# Mutating a nanobody against a Bacillales phage protein

Target, a Bacillales phage protein or possibly one domain of it: MERNELWKLRKGWIAGYTEDRELIRRVKRYKKNWHIIADYIKNGRLIGVHFKIPIEQRRAAERMFNTRLSNF

Starting nanobody (VHH): QVQLVESGGGSVQAGGSLRLSCAASGQISSVNLLGWFRQAPGKEREGVAALNRRKGILYYADSVKGRFTVSLDNAKNTVYLQMNSLKPEDTALYYCAAGSGPFPRGLEKEGYNYWGQGTQVTVSA

The site lies mostly on target strands, including W7, Y17 and I36 through K42, with loop residues such as F72 nearby. The binder's CDR2 and adjoining framework form backbone hydrogen bonds with target I37, D39 and I41, while CDR3 meets the aromatic side chains.

All structures and binding changes here are computational predictions, not observations. Numbering is sequential along each chain and follows no antibody scheme. Each step mutates the current lead, initially the starting nanobody, and is compared with it.

## Step 1

What does R105V do in CDR3?

Result: Predicted affinity falls, and the starting design stays. Valine still touches target W7 and F72 but cannot make arginine's salt bridge to E5 or hydrogen bond to S70. Binder E108 also loses hold of target W7, though it gains H50.

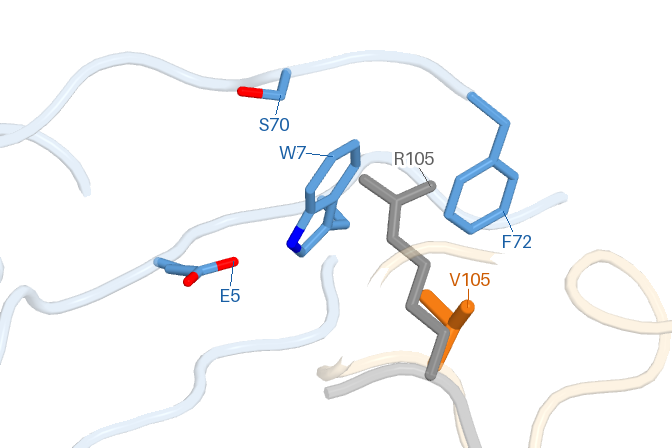
R105V near target E5, W7, S70 and F72, with the old side chain gray, the new one orange and target residues blue. Dashes in these pictures mark polar contacts in a single prediction; the text counts only contacts that most of the models share.

## Step 2

How does Y59R fare in CDR2?

Result: It is predicted to be strongly deleterious and is dropped. The tyrosine rests against target Y40, whereas the arginine variant cannot be placed reliably. A flexible, charged chain is probably a poor substitute for that ring.

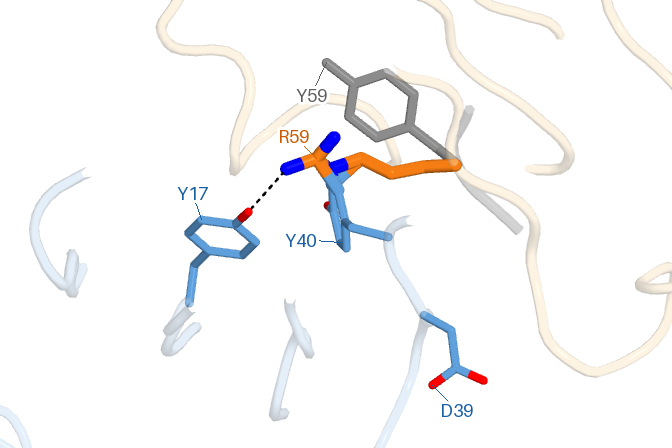
Y59R beside target Y17, D39 and Y40.

## Step 3

What follows from F103W in CDR3?

Result: The variant is a better predicted binder and becomes the current lead. Tryptophan keeps phenylalanine's contacts with target Y17 and Y40 and exchanges M1 for R3. Its broader ring may cover this surface better, even though binder P104 loses target E5 and Y17.

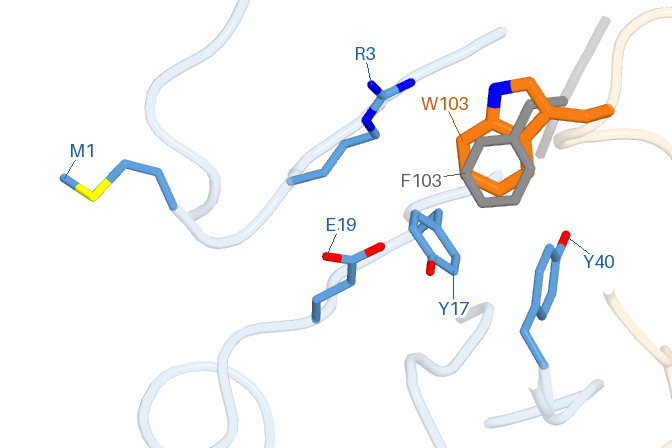
F103W among target M1, R3, Y17 and Y40.

## Step 4

What happens when R105S+E108D shortens both CDR3 side chains?

Result: Predicted affinity falls sharply, so neither is kept. In the lead, R105 lies against target W7 and F72, while E108 hydrogen-bonds to W7 and touches L9. The variant has no dependable modelled placement. Shortening both may leave W7 poorly covered, but their effects cannot be separated.

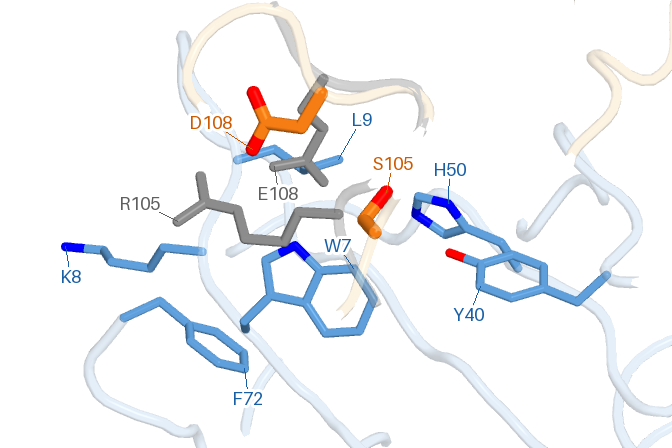
R105S+E108D laid onto the earlier design's pose, near target W7, L9 and F72.

## Step 5

How does L58V+L107Y, spanning CDR2 and CDR3, compare?

Result: This is a much poorer predicted binder and is set aside. V58 keeps the backbone bond to target I41 and adds packing there. Y107 reaches target I37 and H50, where leucine only grazed A38. Binder W103 loses target R3, but with so much gained, the contacts do not explain the decline.

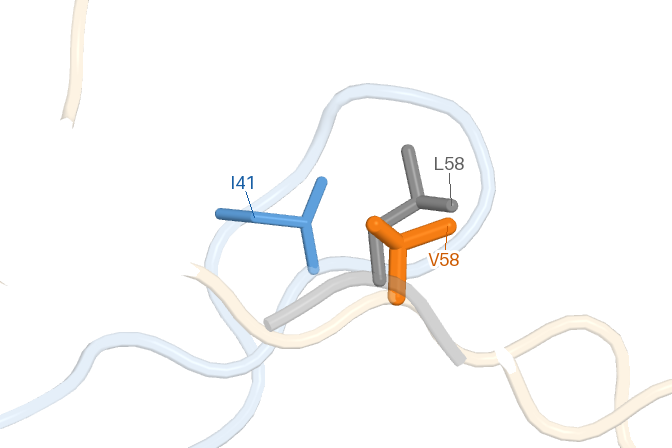
L58V beside target I41.

## Step 6

What does R105V do now that the binder carries W103?

Result: The mutation is again predicted to be deleterious, and R105 stays. Arginine spans target W7 and F72, while valine reaches only W7. As in step 1, binder E108 loses its hydrogen bond to W7, suggesting that a long side chain at 105 helps position the loop.

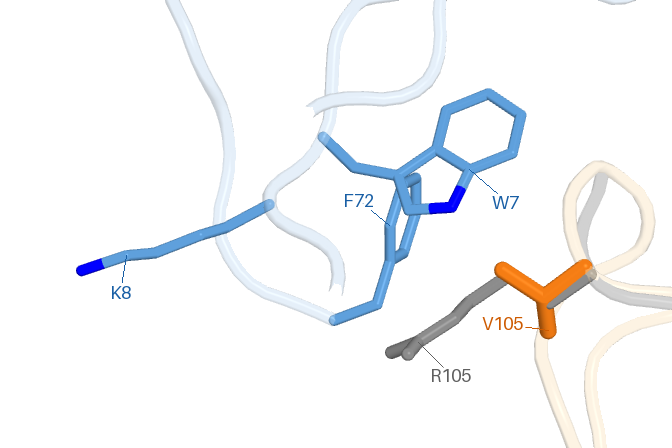
R105V near target W7, K8 and F72.

## Step 7

What is the effect of L58F+E108D, in CDR2 and CDR3?

Result: Predicted affinity falls, leaving the lead unchanged. F58 preserves the backbone bond to target I41 and adds no contact. The shorter D108 still hydrogen-bonds to target W7 but no longer packs against it or L9. Either mutation could be responsible.

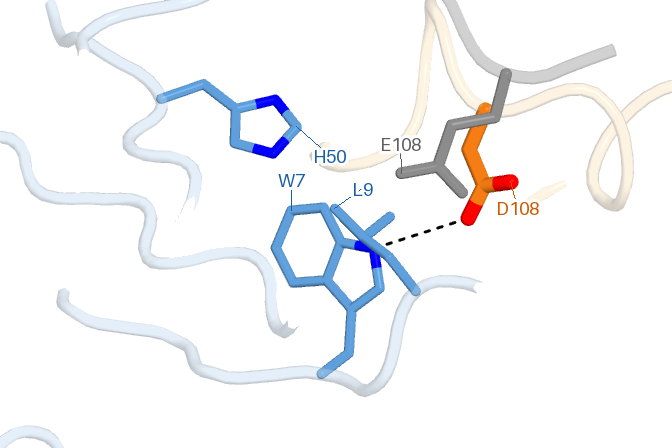
E108D near target W7, L9 and H50.

## Step 8

How does the CDR3 pair P104H+E108D fare?

Result: It is predicted to be highly deleterious and is discarded. H104 retains proline's backbone bond to target Y40 and contact with W7, but trades F72 for E5. D108 loses its hydrogen bond and only brushes target W7. A polar ring at 104 may fit poorly, though this pair does not isolate it.

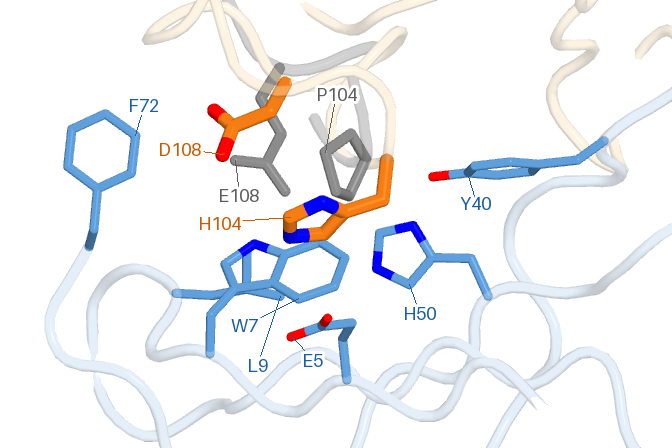
P104H+E108D near target E5, W7, Y40 and F72.

## Step 9

What comes of P104V in CDR3?

Result: Predicted affinity rises, and V104 joins the current lead. Valine keeps the backbone bond to target Y40 and the contacts with W7 and F72, and also reaches Y17. A compact, branched hydrophobic group appears to suit the space among these rings.

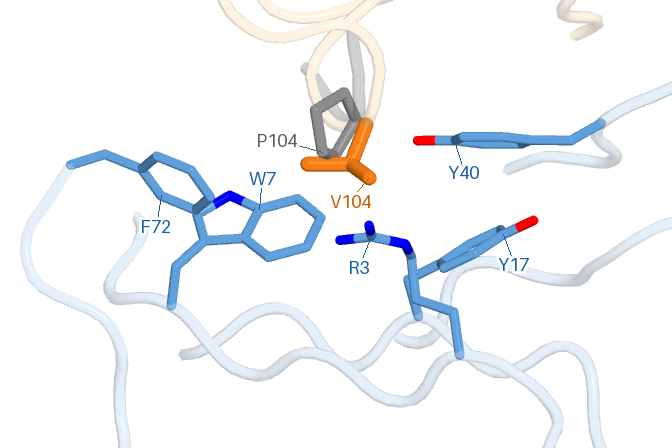
P104V among target W7, Y17, Y40 and F72.

## Step 10

What happens at the same position with V104G?

Result: The variant is a far poorer predicted binder, so valine remains. The complex can no longer be modelled with certainty. Glycine removes the side chain that meets target W7, Y17 and F72, and probably loosens the loop too.

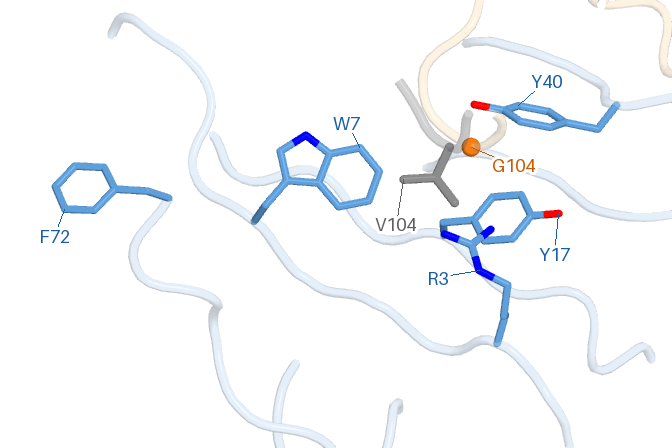
V104G near target W7, Y17, Y40 and F72.

## Step 11

How does V104I+R105K compare in CDR3?

Result: The pair is predicted to be neutral and is not adopted. I104 keeps valine's contacts and adds target E5. K105 still covers target W7 and F72 and hydrogen-bonds to the F72 backbone. Binder E110 gains a salt bridge to target R10, while binder P102 loses F72. Similar chemistry seems tolerated at these positions, at least in combination.

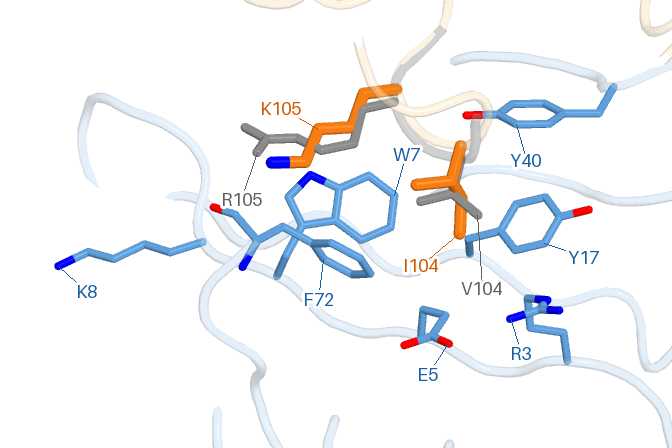
V104I+R105K near target E5, W7, Y17 and F72.

## Step 12

What does the charge reversal E110K do in CDR3?

Result: Predicted affinity falls, and E110 is retained. Glutamate lightly touches target R10, whereas lysine finds no lasting partner, plausibly because like charges repel. Binder P102 also loses target F72.

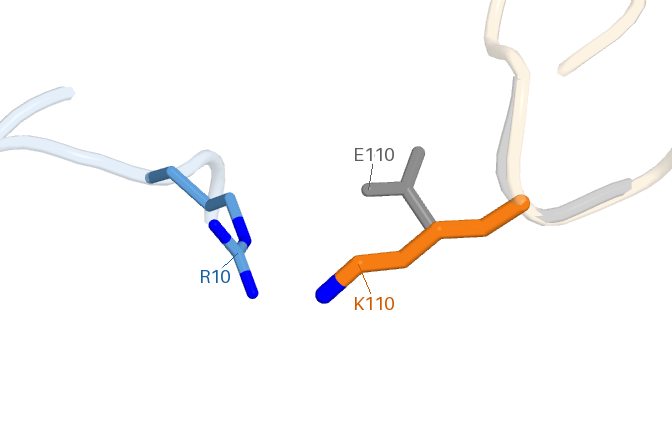
E110K beside target R10.

## Step 13

What follows from K55M+L107M, in CDR2 and CDR3?

Result: The pair is predicted to be beneficial, and both enter the current lead. M55 keeps the backbone bond to target K42 while removing a positive charge near it. M107 settles against target A38, which leucine only skimmed. Binder E108 gains target H50, and binder D62 loses packing with I37. Either methionine, or both, could supply the benefit.

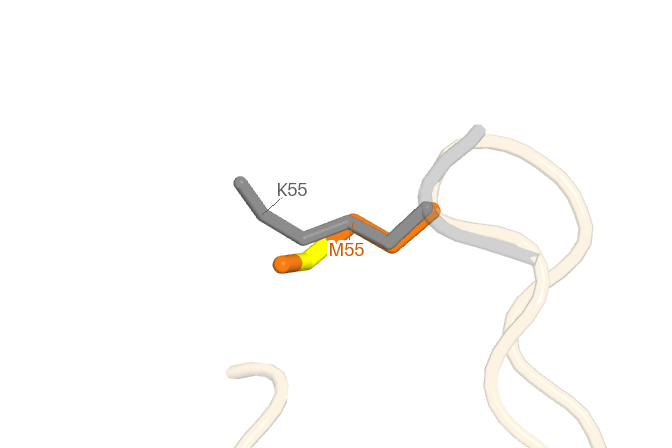
K55M, with no target residue close enough to be drawn.

## Step 14

How does E108Q fare in CDR3?

Result: Predicted affinity falls steeply, and the mutation is rejected. Glutamine still touches target W7 but loses the hydrogen bond to it, along with L9 and H50. Binder P102 and V104 also lose target F72. Since the side chains are similar in size, the negative charge probably matters.

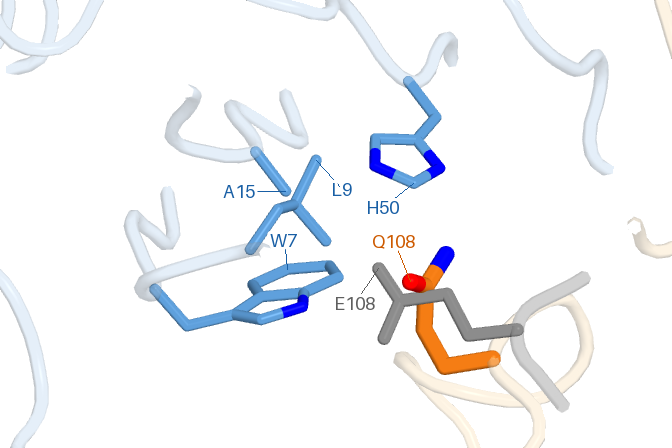
E108Q near target W7, L9 and H50.

## Step 15

What is the effect of Y59W in CDR2?

Result: The variant is a much poorer predicted binder, so Y59 stays. Tryptophan keeps target Y40 and adds packing and a hydrogen bond with H50. Elsewhere, binder M55 loses its bond to target K42, V104 loses F72, and E108 loses H50. The larger ring may nudge both loops out of place.

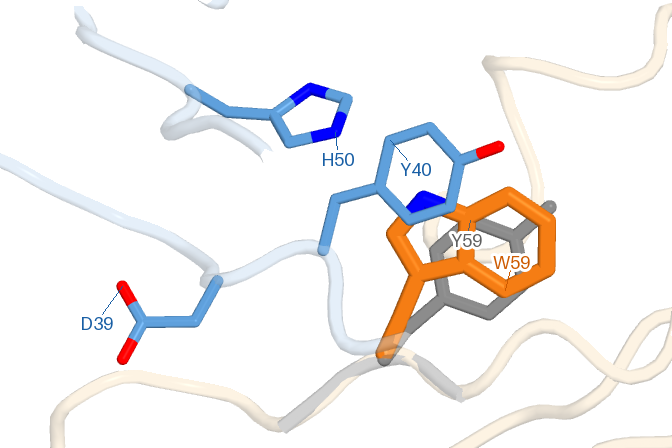
Y59W near target D39, Y40 and H50.

## Step 16

What happens with E108D+K109I in CDR3?

Result: Predicted affinity rises, making this the current lead. D108 keeps the hydrogen bond to target W7 and contact with L9, but gives up packing against W7 and H50. I109 has no persistent target contact, yet replaces a lysine close to the like-charged target R10. Relieving that repulsion may explain the gain, though neither mutation is tested alone.

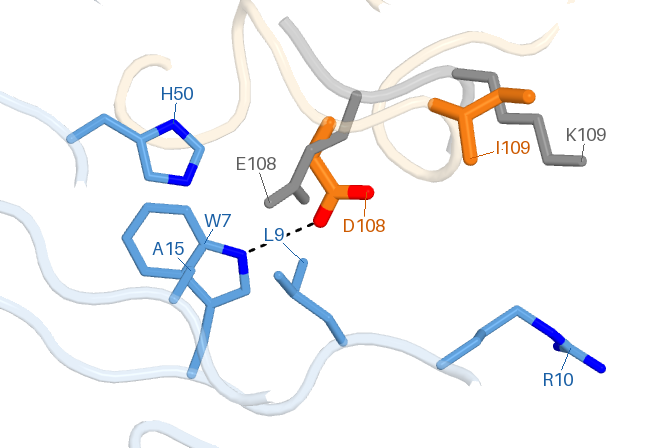
E108D+K109I near target W7, L9, R10 and H50.

## Step 17

How does V104Y compare in CDR3?

Result: It is predicted to be deleterious and is not kept. Tyrosine preserves valine's contacts with target W7, Y40 and F72 and adds E5, while binder E110 slips off target R10. The ring may be too bulky for a position that accommodates valine and isoleucine.

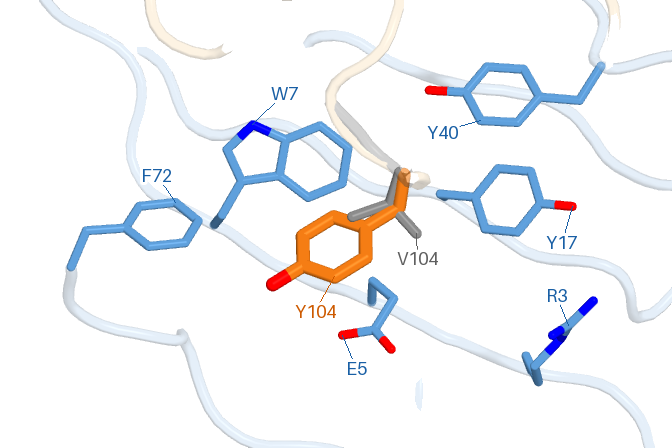
V104Y among target E5, W7, Y40 and F72.

## Step 18

What does D108L do in CDR3?

Result: Predicted affinity falls substantially, so aspartate stays. Leucine lies against target W7, L9 and H50 but cannot make the hydrogen bond to W7. Binder D62 also loses its backbone bond to target I37, and E110 its packing with R10. Hydrophobic contact apparently cannot replace the acidic group.

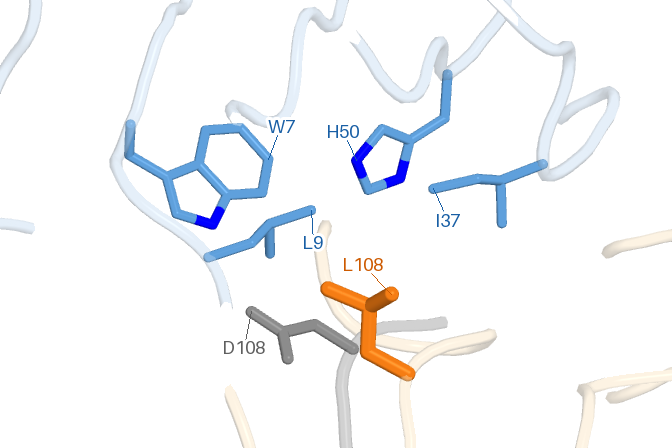
D108L near target W7, L9, I37 and H50.

## Step 19

What comes of Y59F+D108N, in CDR2 and CDR3?

Result: The pair is predicted to be strongly deleterious and is dropped. F59 still meets target Y40. N108 keeps the hydrogen bond to target W7 and packs against it instead of L9, while binder E110 loses packing with target R10. Losing the charge at 108 would fit steps 14 and 18, but the missing tyrosine hydroxyl could also contribute.

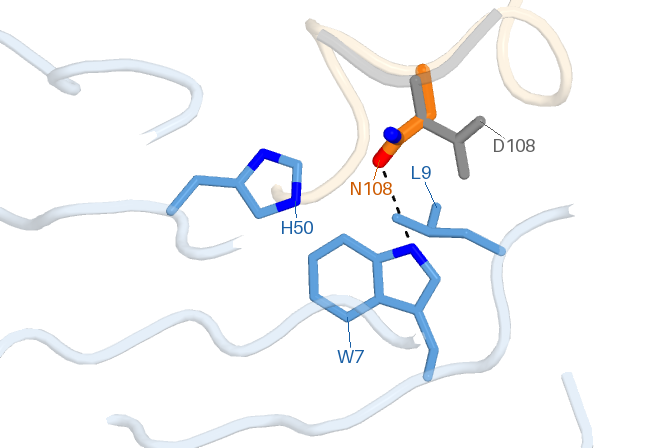
D108N near target W7, L9 and H50.

## The final design

The best design comes from step 16 and carries K55M+F103W+P104V+L107M+E108D+K109I. It is a far better predicted binder than the start, with a confidently modelled interface.

Final sequence: QVQLVESGGGSVQAGGSLRLSCAASGQISSVNLLGWFRQAPGKEREGVAALNRRMGILYYADSVKGRFTVSLDNAKNTVYLQMNSLKPEDTALYYCAAGSGPWVRGMDIEGYNYWGQGTQVTVSA

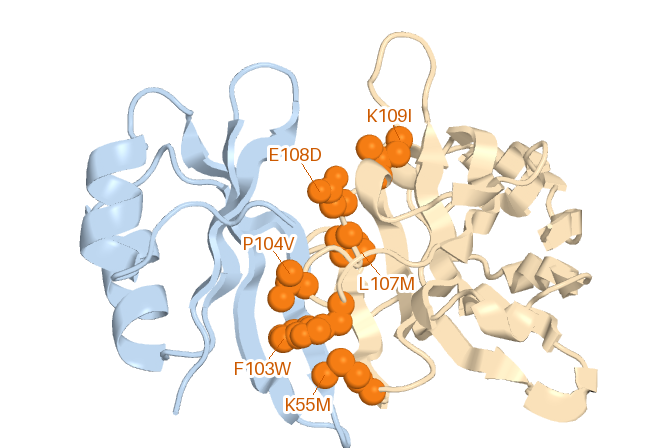
The whole final complex, with the target pale blue, the binder pale orange and side chains that differ from the start as orange spheres.

## What this target wants

The predictions favor a binder that pairs its backbone at 58, 60 and 62 with target I41, D39 and I37, with Y59 against target Y40. Against the target's aromatic surface, they favor tryptophan at 103, a compact hydrophobic residue such as valine at 104, and a long basic side chain at 105.

They also favor an acid at binder 108 that hydrogen-bonds to target W7, and glutamate at 110 facing target R10. Methionines at 55 and 107 are supported only as a pair, as are D108 and I109.

The predictions disfavor arginine or tryptophan at 59, glycine or a bulky ring at 104, short side chains at 105, uncharged residues at 108 and positive charge near target R10. Extra contacts at a mutated residue do not by themselves raise predicted affinity, especially when others are lost elsewhere.